The target, an acetyltransferase from Gammaproteobacteria: MTNHIIAEATLTDLNAITQLLTVLFTQEADFEPQPEKQMHAVSDILRHPDKGHFLLIKHQSKVVGVVSLLYLTSTAMGGKVALLEDMVIAEQHRGKGFGSALLSAAVNFARQQGCLRITLLTDADNAIAQKMYQDEGFTHSAMIPMRLILDT

The starting design, a 90-residue minibinder: SLAEIEEVLDKALYIAFLTSRHIEAAEELKAGEPHKARAQLDSARVNLKEFTKLFARYKKLSKAAGLPARIARELQVILNELQEKIRANS

The two are predicted to dock like this:
């Protein structure tokens, strides 16, 4: 296993997080840069631990990956739950166990935060990511996500 | 107001981001196009001055509103890191 450090992110990590997430933003056709809005959302989470956390994985003092946990109250569970989102490992650092290490740390962190469940969405055709999640104890849900974009 | 404090903070964080982008560009250009690297570093210096003004305003407003000092301490770390990176590339 390659040496790494896992840390809770602060505002000092905002630039590194934003850079790691830009891959998702640049994939869209006709991408319109909205860095202020995107940075505002990340900074809002970083400033408010009750809304969520970002966890970082560092290698040789550089941030090489990030994951977010967003908190909700579940009436079905009777308590706090987390959405796990924004799992990104920098391309040149993939395939080295950083994703699995960061995932395990995020699960442990969510448990320490009192979360009763973690939910994530992953692409149906991404067998590598799905195996990593299953190895950590995630199972497929029978539910299908549905989206409505509200343009306000 | 809290809305003004939030606006100043968002602007400061965005200017810090732009400063970092100029520093990174300067680092990439240094070996091949040193005059362009220097121009990027000059832009970083201009943005850092603006960040410093916004940070000072944030400190004043947040203190008057009784907000915890944690965010101001994190902005100070950002300022120190940007100053060092500019110095290291000068």

The site is mostly helical, with the target's hydrophobic L11, L14 and M39 set among polar and charged residues. From the binder's first helix, L13 rests against target L14, Y14 against target E36 and M39, and F17 against target N15 and M39. The third helix covers target T10, L11 and T12, and both helices reach target R47. All structures and binding effects here are computed, and none is measured in the laboratory.

The first variant combines D10N, Y14R, F17L and E74M, and its predicted binding is far weaker than that of the start. Originally, binder D10 hydrogen-bonds to target H40, E74 hydrogen-bonds to the backbone of target L11, and the rings of Y14 and F17 meet target M39. The variant cannot be placed reliably, so its contacts are unknown. The starting design remains the current lead.

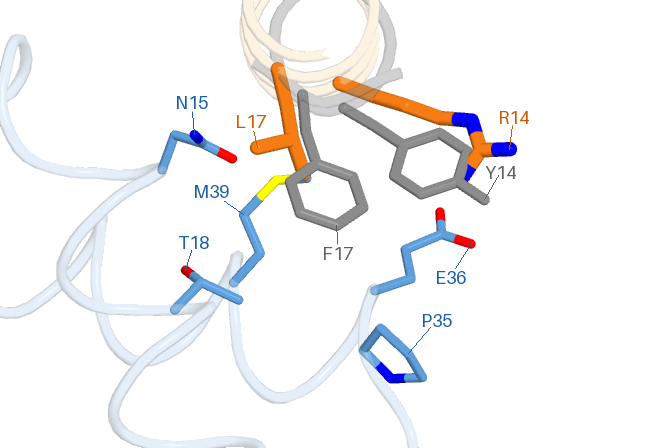
Binder F17L and Y14R near target N15, E36 and M39, with old side chains gray, new ones orange and target residues blue. Here and below, any dashes link polar atoms that lie close in one sampled model; some don't hold up in repeat predictions, and the text doesn't count them.

With D10L, R70W, I71E and E74H, predicted affinity decreases, and the set is dropped. Besides changing D10 and E74, it replaces binder R70, which hydrogen-bonds to the backbone of target R47, and I71, which lies against target L11 and R47. A carboxylate beside that leucine could be costly, but the modelled complex is too uncertain to say.

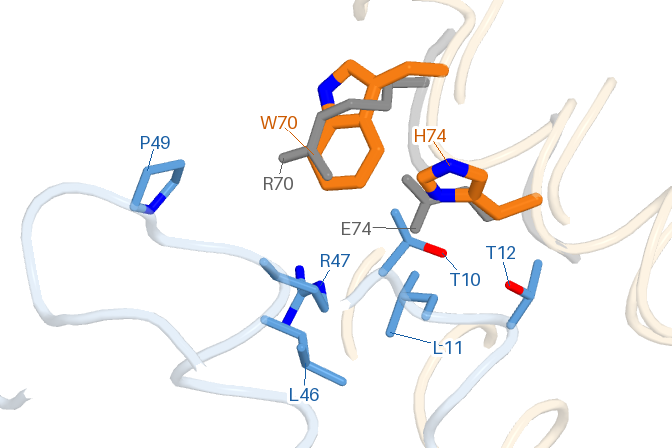
Binder E74H and R70W near target T10, L11 and R47.

L13I alone is predicted to bind more tightly and becomes the current lead. Where leucine touches target L14, isoleucine meets target L11, S43 and R47. Binder D10 trades target H40 for a salt bridge with R47, Y14 gains a hydrogen bond to target E36, and F17 reaches target T18, while S20 loses its hydrogen bond to target N15. The isomers are equal in size, so branching nearer the backbone probably lets the helix seat differently.

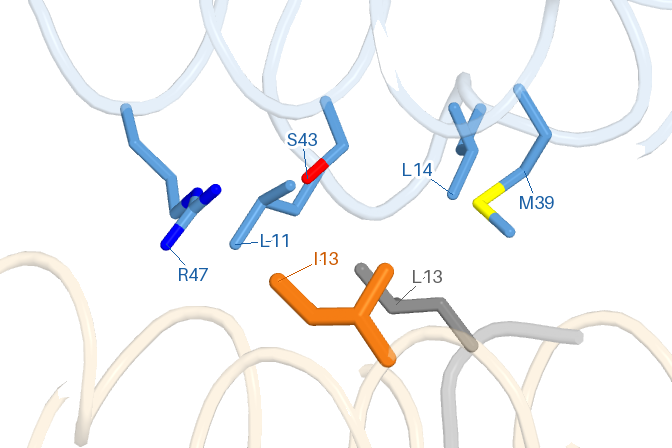
Binder L13I among target L11, L14, S43 and R47.

Adding L9M, F17V, I71S and E74I lowers predicted affinity sharply, so none is kept. In the current lead, binder L9 lies along target R47, F17 covers target T18 and M39, and I71 and E74 engage target L11. No dependable arrangement emerges for the variant, though smaller side chains at 17 and 71 would plausibly leave hydrophobic surface uncovered.

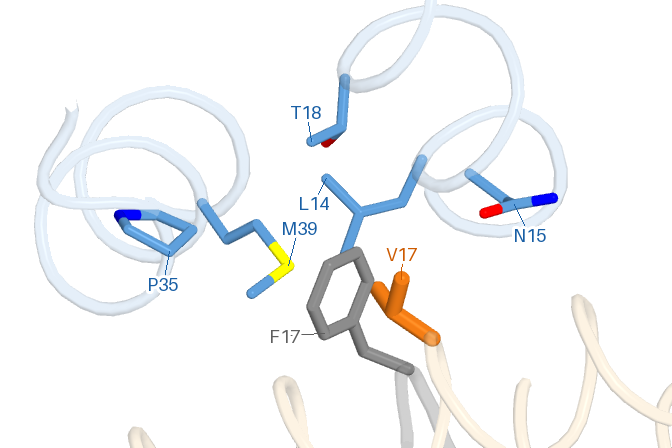
Binder F17V near target T18 and M39.

F17H by itself gives weaker predicted binding and is set aside. Phenylalanine spans target T18 and M39, whereas histidine keeps only M39. Its smaller, more polar ring seems a poorer cover for this patch.

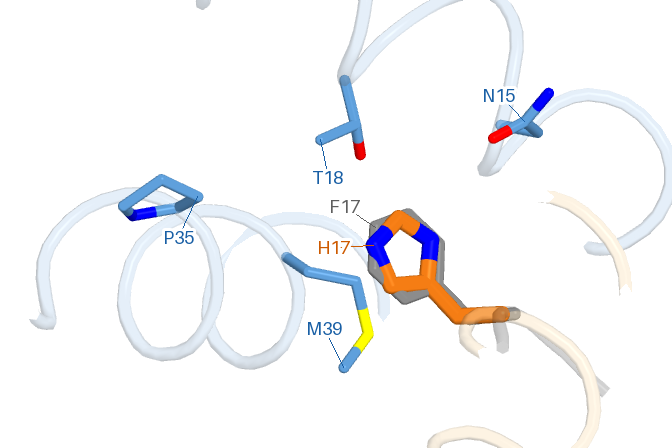
Binder F17H near target T18, P35 and M39.

The next variant carries Y14K, F17W, E24D and E81Q, and predicted affinity increases greatly, making it the current lead. Tryptophan extends across target L14, N15, P35, E36 and M39 and hydrogen-bonds to T18, as suits a broad ring bearing an NH donor. Binder K14 still lies against target E36 and M39, but replaces tyrosine's hydrogen bond to E36 with a salt bridge. D24 retains the hydrogen bond to target Q19 and adds N15, while position 81 only grazes target T12 before and after. The tryptophan contacts change most, but the substitutions arrive together and the gain belongs to the group.

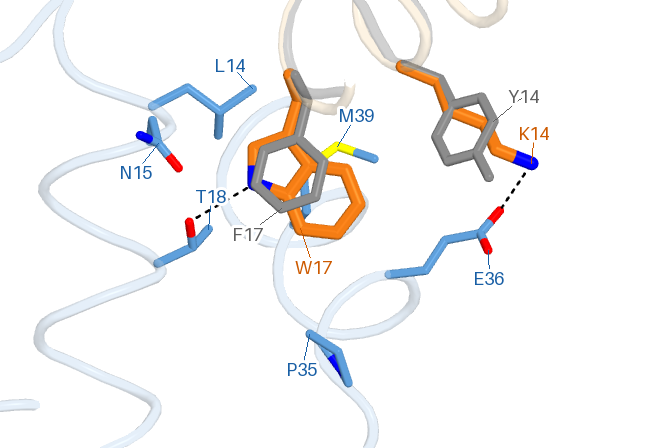
Binder F17W and Y14K near target L14, N15, T18, P35, E36 and M39.

Combining E6V, K14Y, R70V and I71E makes predicted binding much weaker, and the current lead stands. The valines give up binder E6's salt bridge to target R47 and R70's hydrogen bond to its backbone. E71 leaves target L11 and hardly reaches R47, while tyrosine stays against target E36 and M39 without the salt bridge. Binder E74 also loses its backbone hydrogen bond, so the damage may well be cumulative.

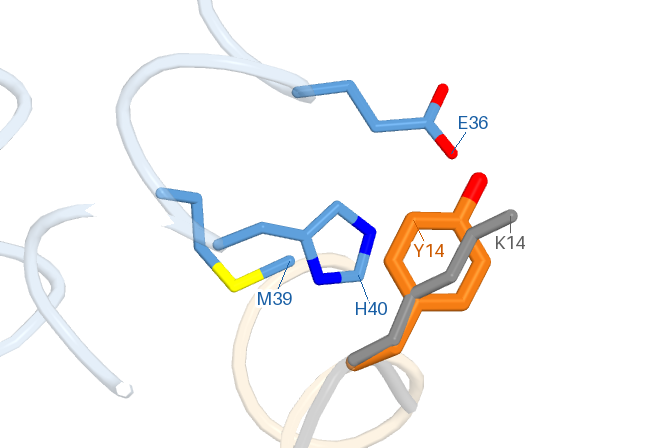
Binder K14Y beside target E36, M39 and H40.

K14V on its own is predicted to bind more weakly, so lysine stays. Valine merely brushes target M39 and H40 and loses E36 altogether, and binder W17 no longer hydrogen-bonds to target T18. Lysine's reach and charge both appear useful, though this substitution removes them together.

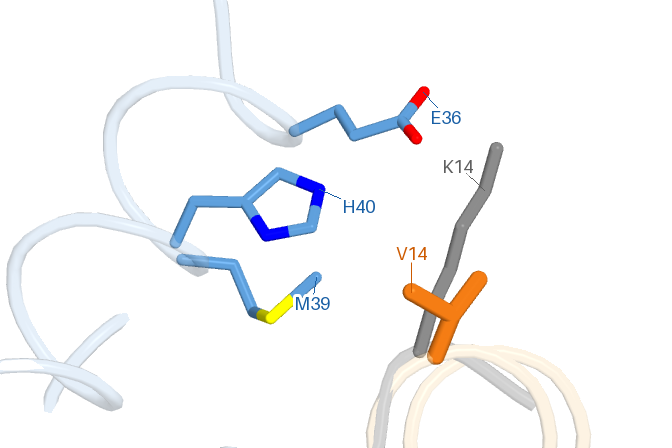
Binder K14V beside target E36, M39 and H40.

E7R leaves predicted affinity about the same and is not carried forward. Neither side chain makes a lasting contact with the target, which probably explains why reversing the charge is tolerated. Binder R70 gains a hydrogen bond to the backbone of target L46, without evident benefit.

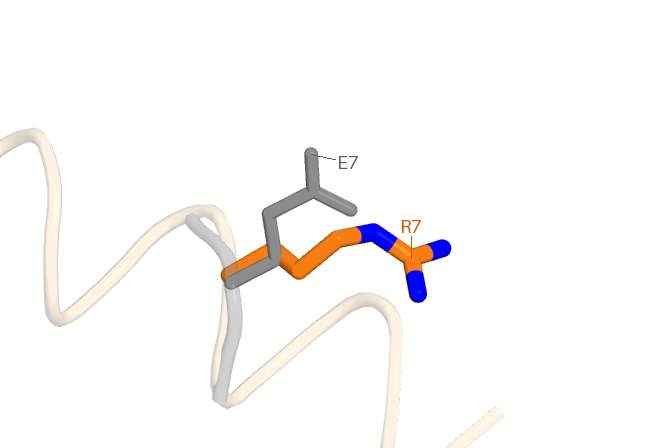
Binder E7R, with no target residue near enough to draw.

For I15A, predicted binding is essentially unchanged, and isoleucine is retained. Although it neighbours binder K14 in sequence, this position does not consistently engage the target with either side chain.

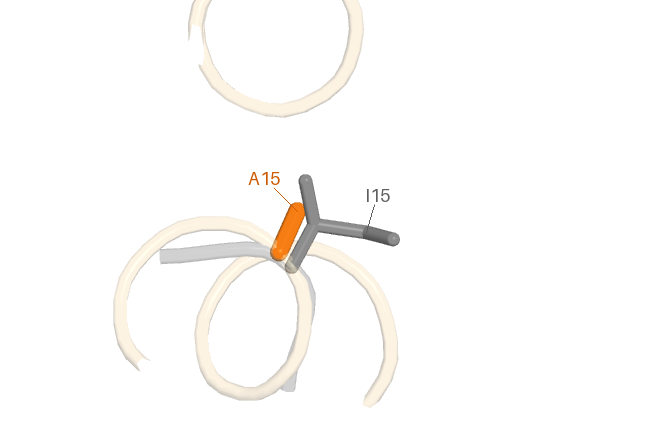
Binder I15A, with no target residue within drawing range.

Together, D10E, S20V, D24G and Q81R decrease predicted affinity and are discarded. Binder position 10 keeps its salt bridge to target R47, position 20 stays against target N15, and position 81 remains marginal. The clearest change is that glycine forfeits D24's hydrogen bonds to target N15 and Q19. That loss, along with glycine's poor helix propensity, is a likely but unisolated cause.

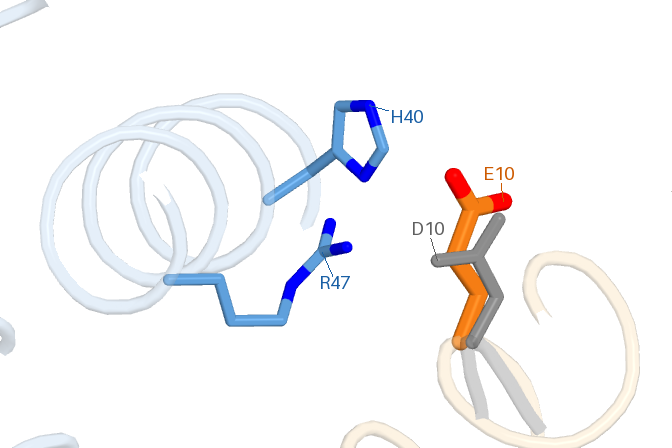
Binder D10E near target H40 and R47.

A variant with I13M, R21H, R70Y and Q81K is predicted to bind far more weakly and is not adopted. Methionine keeps target L11 but exchanges R47 for L14, and tyrosine loses R70's hydrogen bond to the target backbone. H21 gives up only glancing contacts, and K81 stays peripheral. Binder W17 also loses its hold on target L14, N15 and T18, suggesting a disturbance along the helix. New hydrogen bonds from binder E6 and D10 to target H48 and H40, respectively, evidently do not compensate.

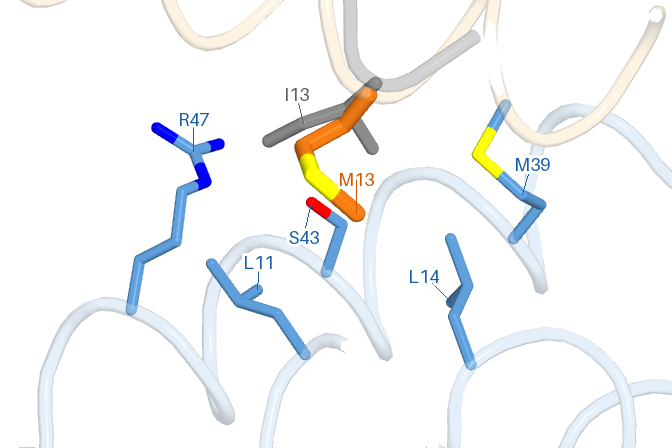
Binder I13M among target L11, L14 and R47.

L9A makes no appreciable difference to predicted binding, and the current lead keeps leucine. Alanine still touches target R47, and binder E6, R70 and E74 pick up contacts with target H48, L46 and L11, respectively. Either leucine's bulk matters little here or those gains offset its loss.

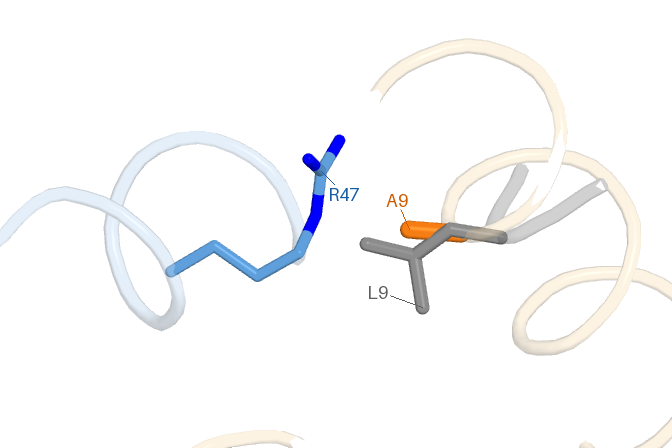
Binder L9A beside target R47.

With E74R alone, predicted affinity decreases steeply, so glutamate stays. It sits against target T10 and hydrogen-bonds to the backbone of L11, whereas the arginine variant has no trustworthy placement. A carboxylate can accept a hydrogen bond from a backbone NH and arginine's side chain cannot, which may explain the drop.

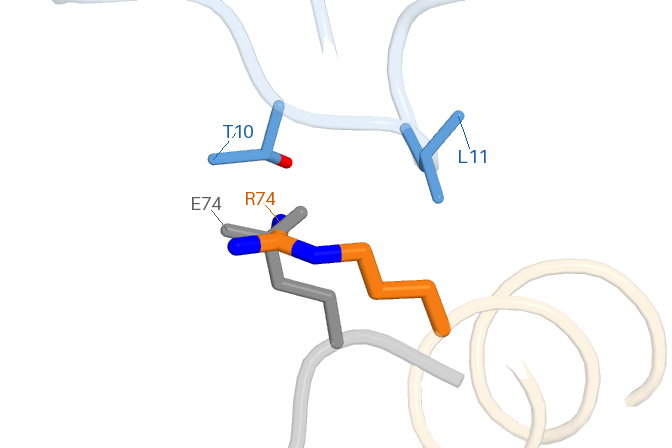
Binder E74R near target T10 and L11.

I78L gives stronger predicted binding and is kept. Isoleucine touches target L11 and T12, while leucine touches only T12. Binder L75 takes over target L11 from I71, and W17 now rests against target T18 without the hydrogen bond. The third helix may settle more comfortably, but these exchanges do not clearly explain the gain.

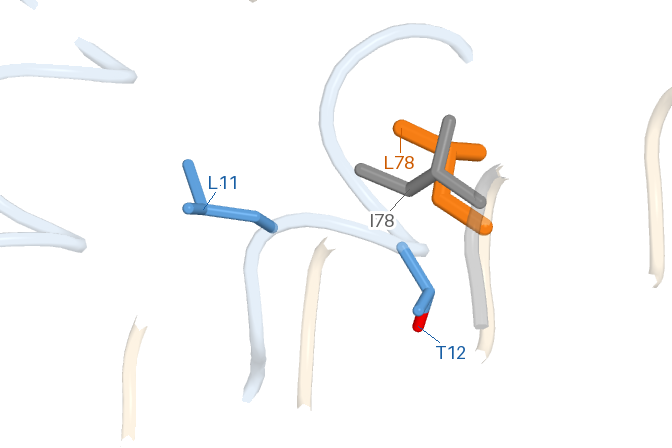
Binder I78L near target L11 and T12.

The best design overall carries L13I, Y14K, F17W, E24D, I78L and E81Q, and is predicted to bind far more tightly than the start.

Its sequence: SLAEIEEVLDKAIKIAWLTSRHIDAAEELKAGEPHKARAQLDSARVNLKEFTKLFARYKKLSKAAGLPARIARELQVLLNQLQEKIRANS

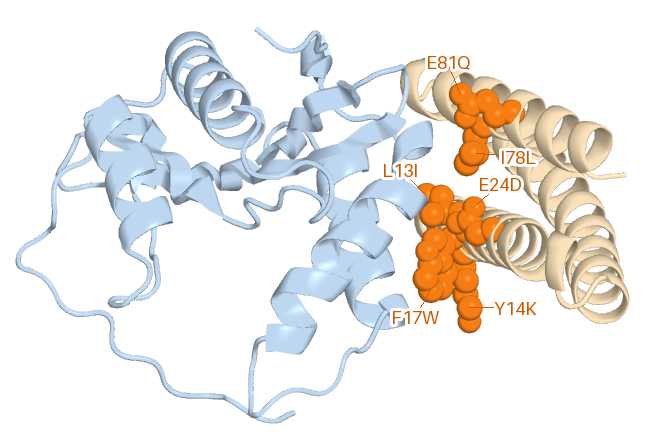
The final complex, with the target pale blue, the binder pale orange and side chains that differ from the start as orange spheres.

On the binder's first helix, the predictions favor isoleucine at 13 against target L11, S43 and R47, and a large aromatic at 17 over the patch around target T18 and M39, with tryptophan in the best combination. They also favor lysine at 14 to pair with target E36 and, less certainly, a hydrogen-bonding side chain at 24 for target N15 and Q19. On the third helix they favor glutamate at 74 for the backbone of target L11, leucine at 78, and hydrophobic neighbours at 71, 75 and 77. The best design surrounds target R47 with acids at binder 6 and 10 and an arginine at 70 that reaches its backbone, although these positions are varied only in groups.

Binder positions 7, 9 and 15 tolerate the single substitutions tried. The predictions argue against histidine at 17, valine at 14 and especially arginine at 74, and against combinations that shrink 17, make 71 polar or strip the polar partners from target R47.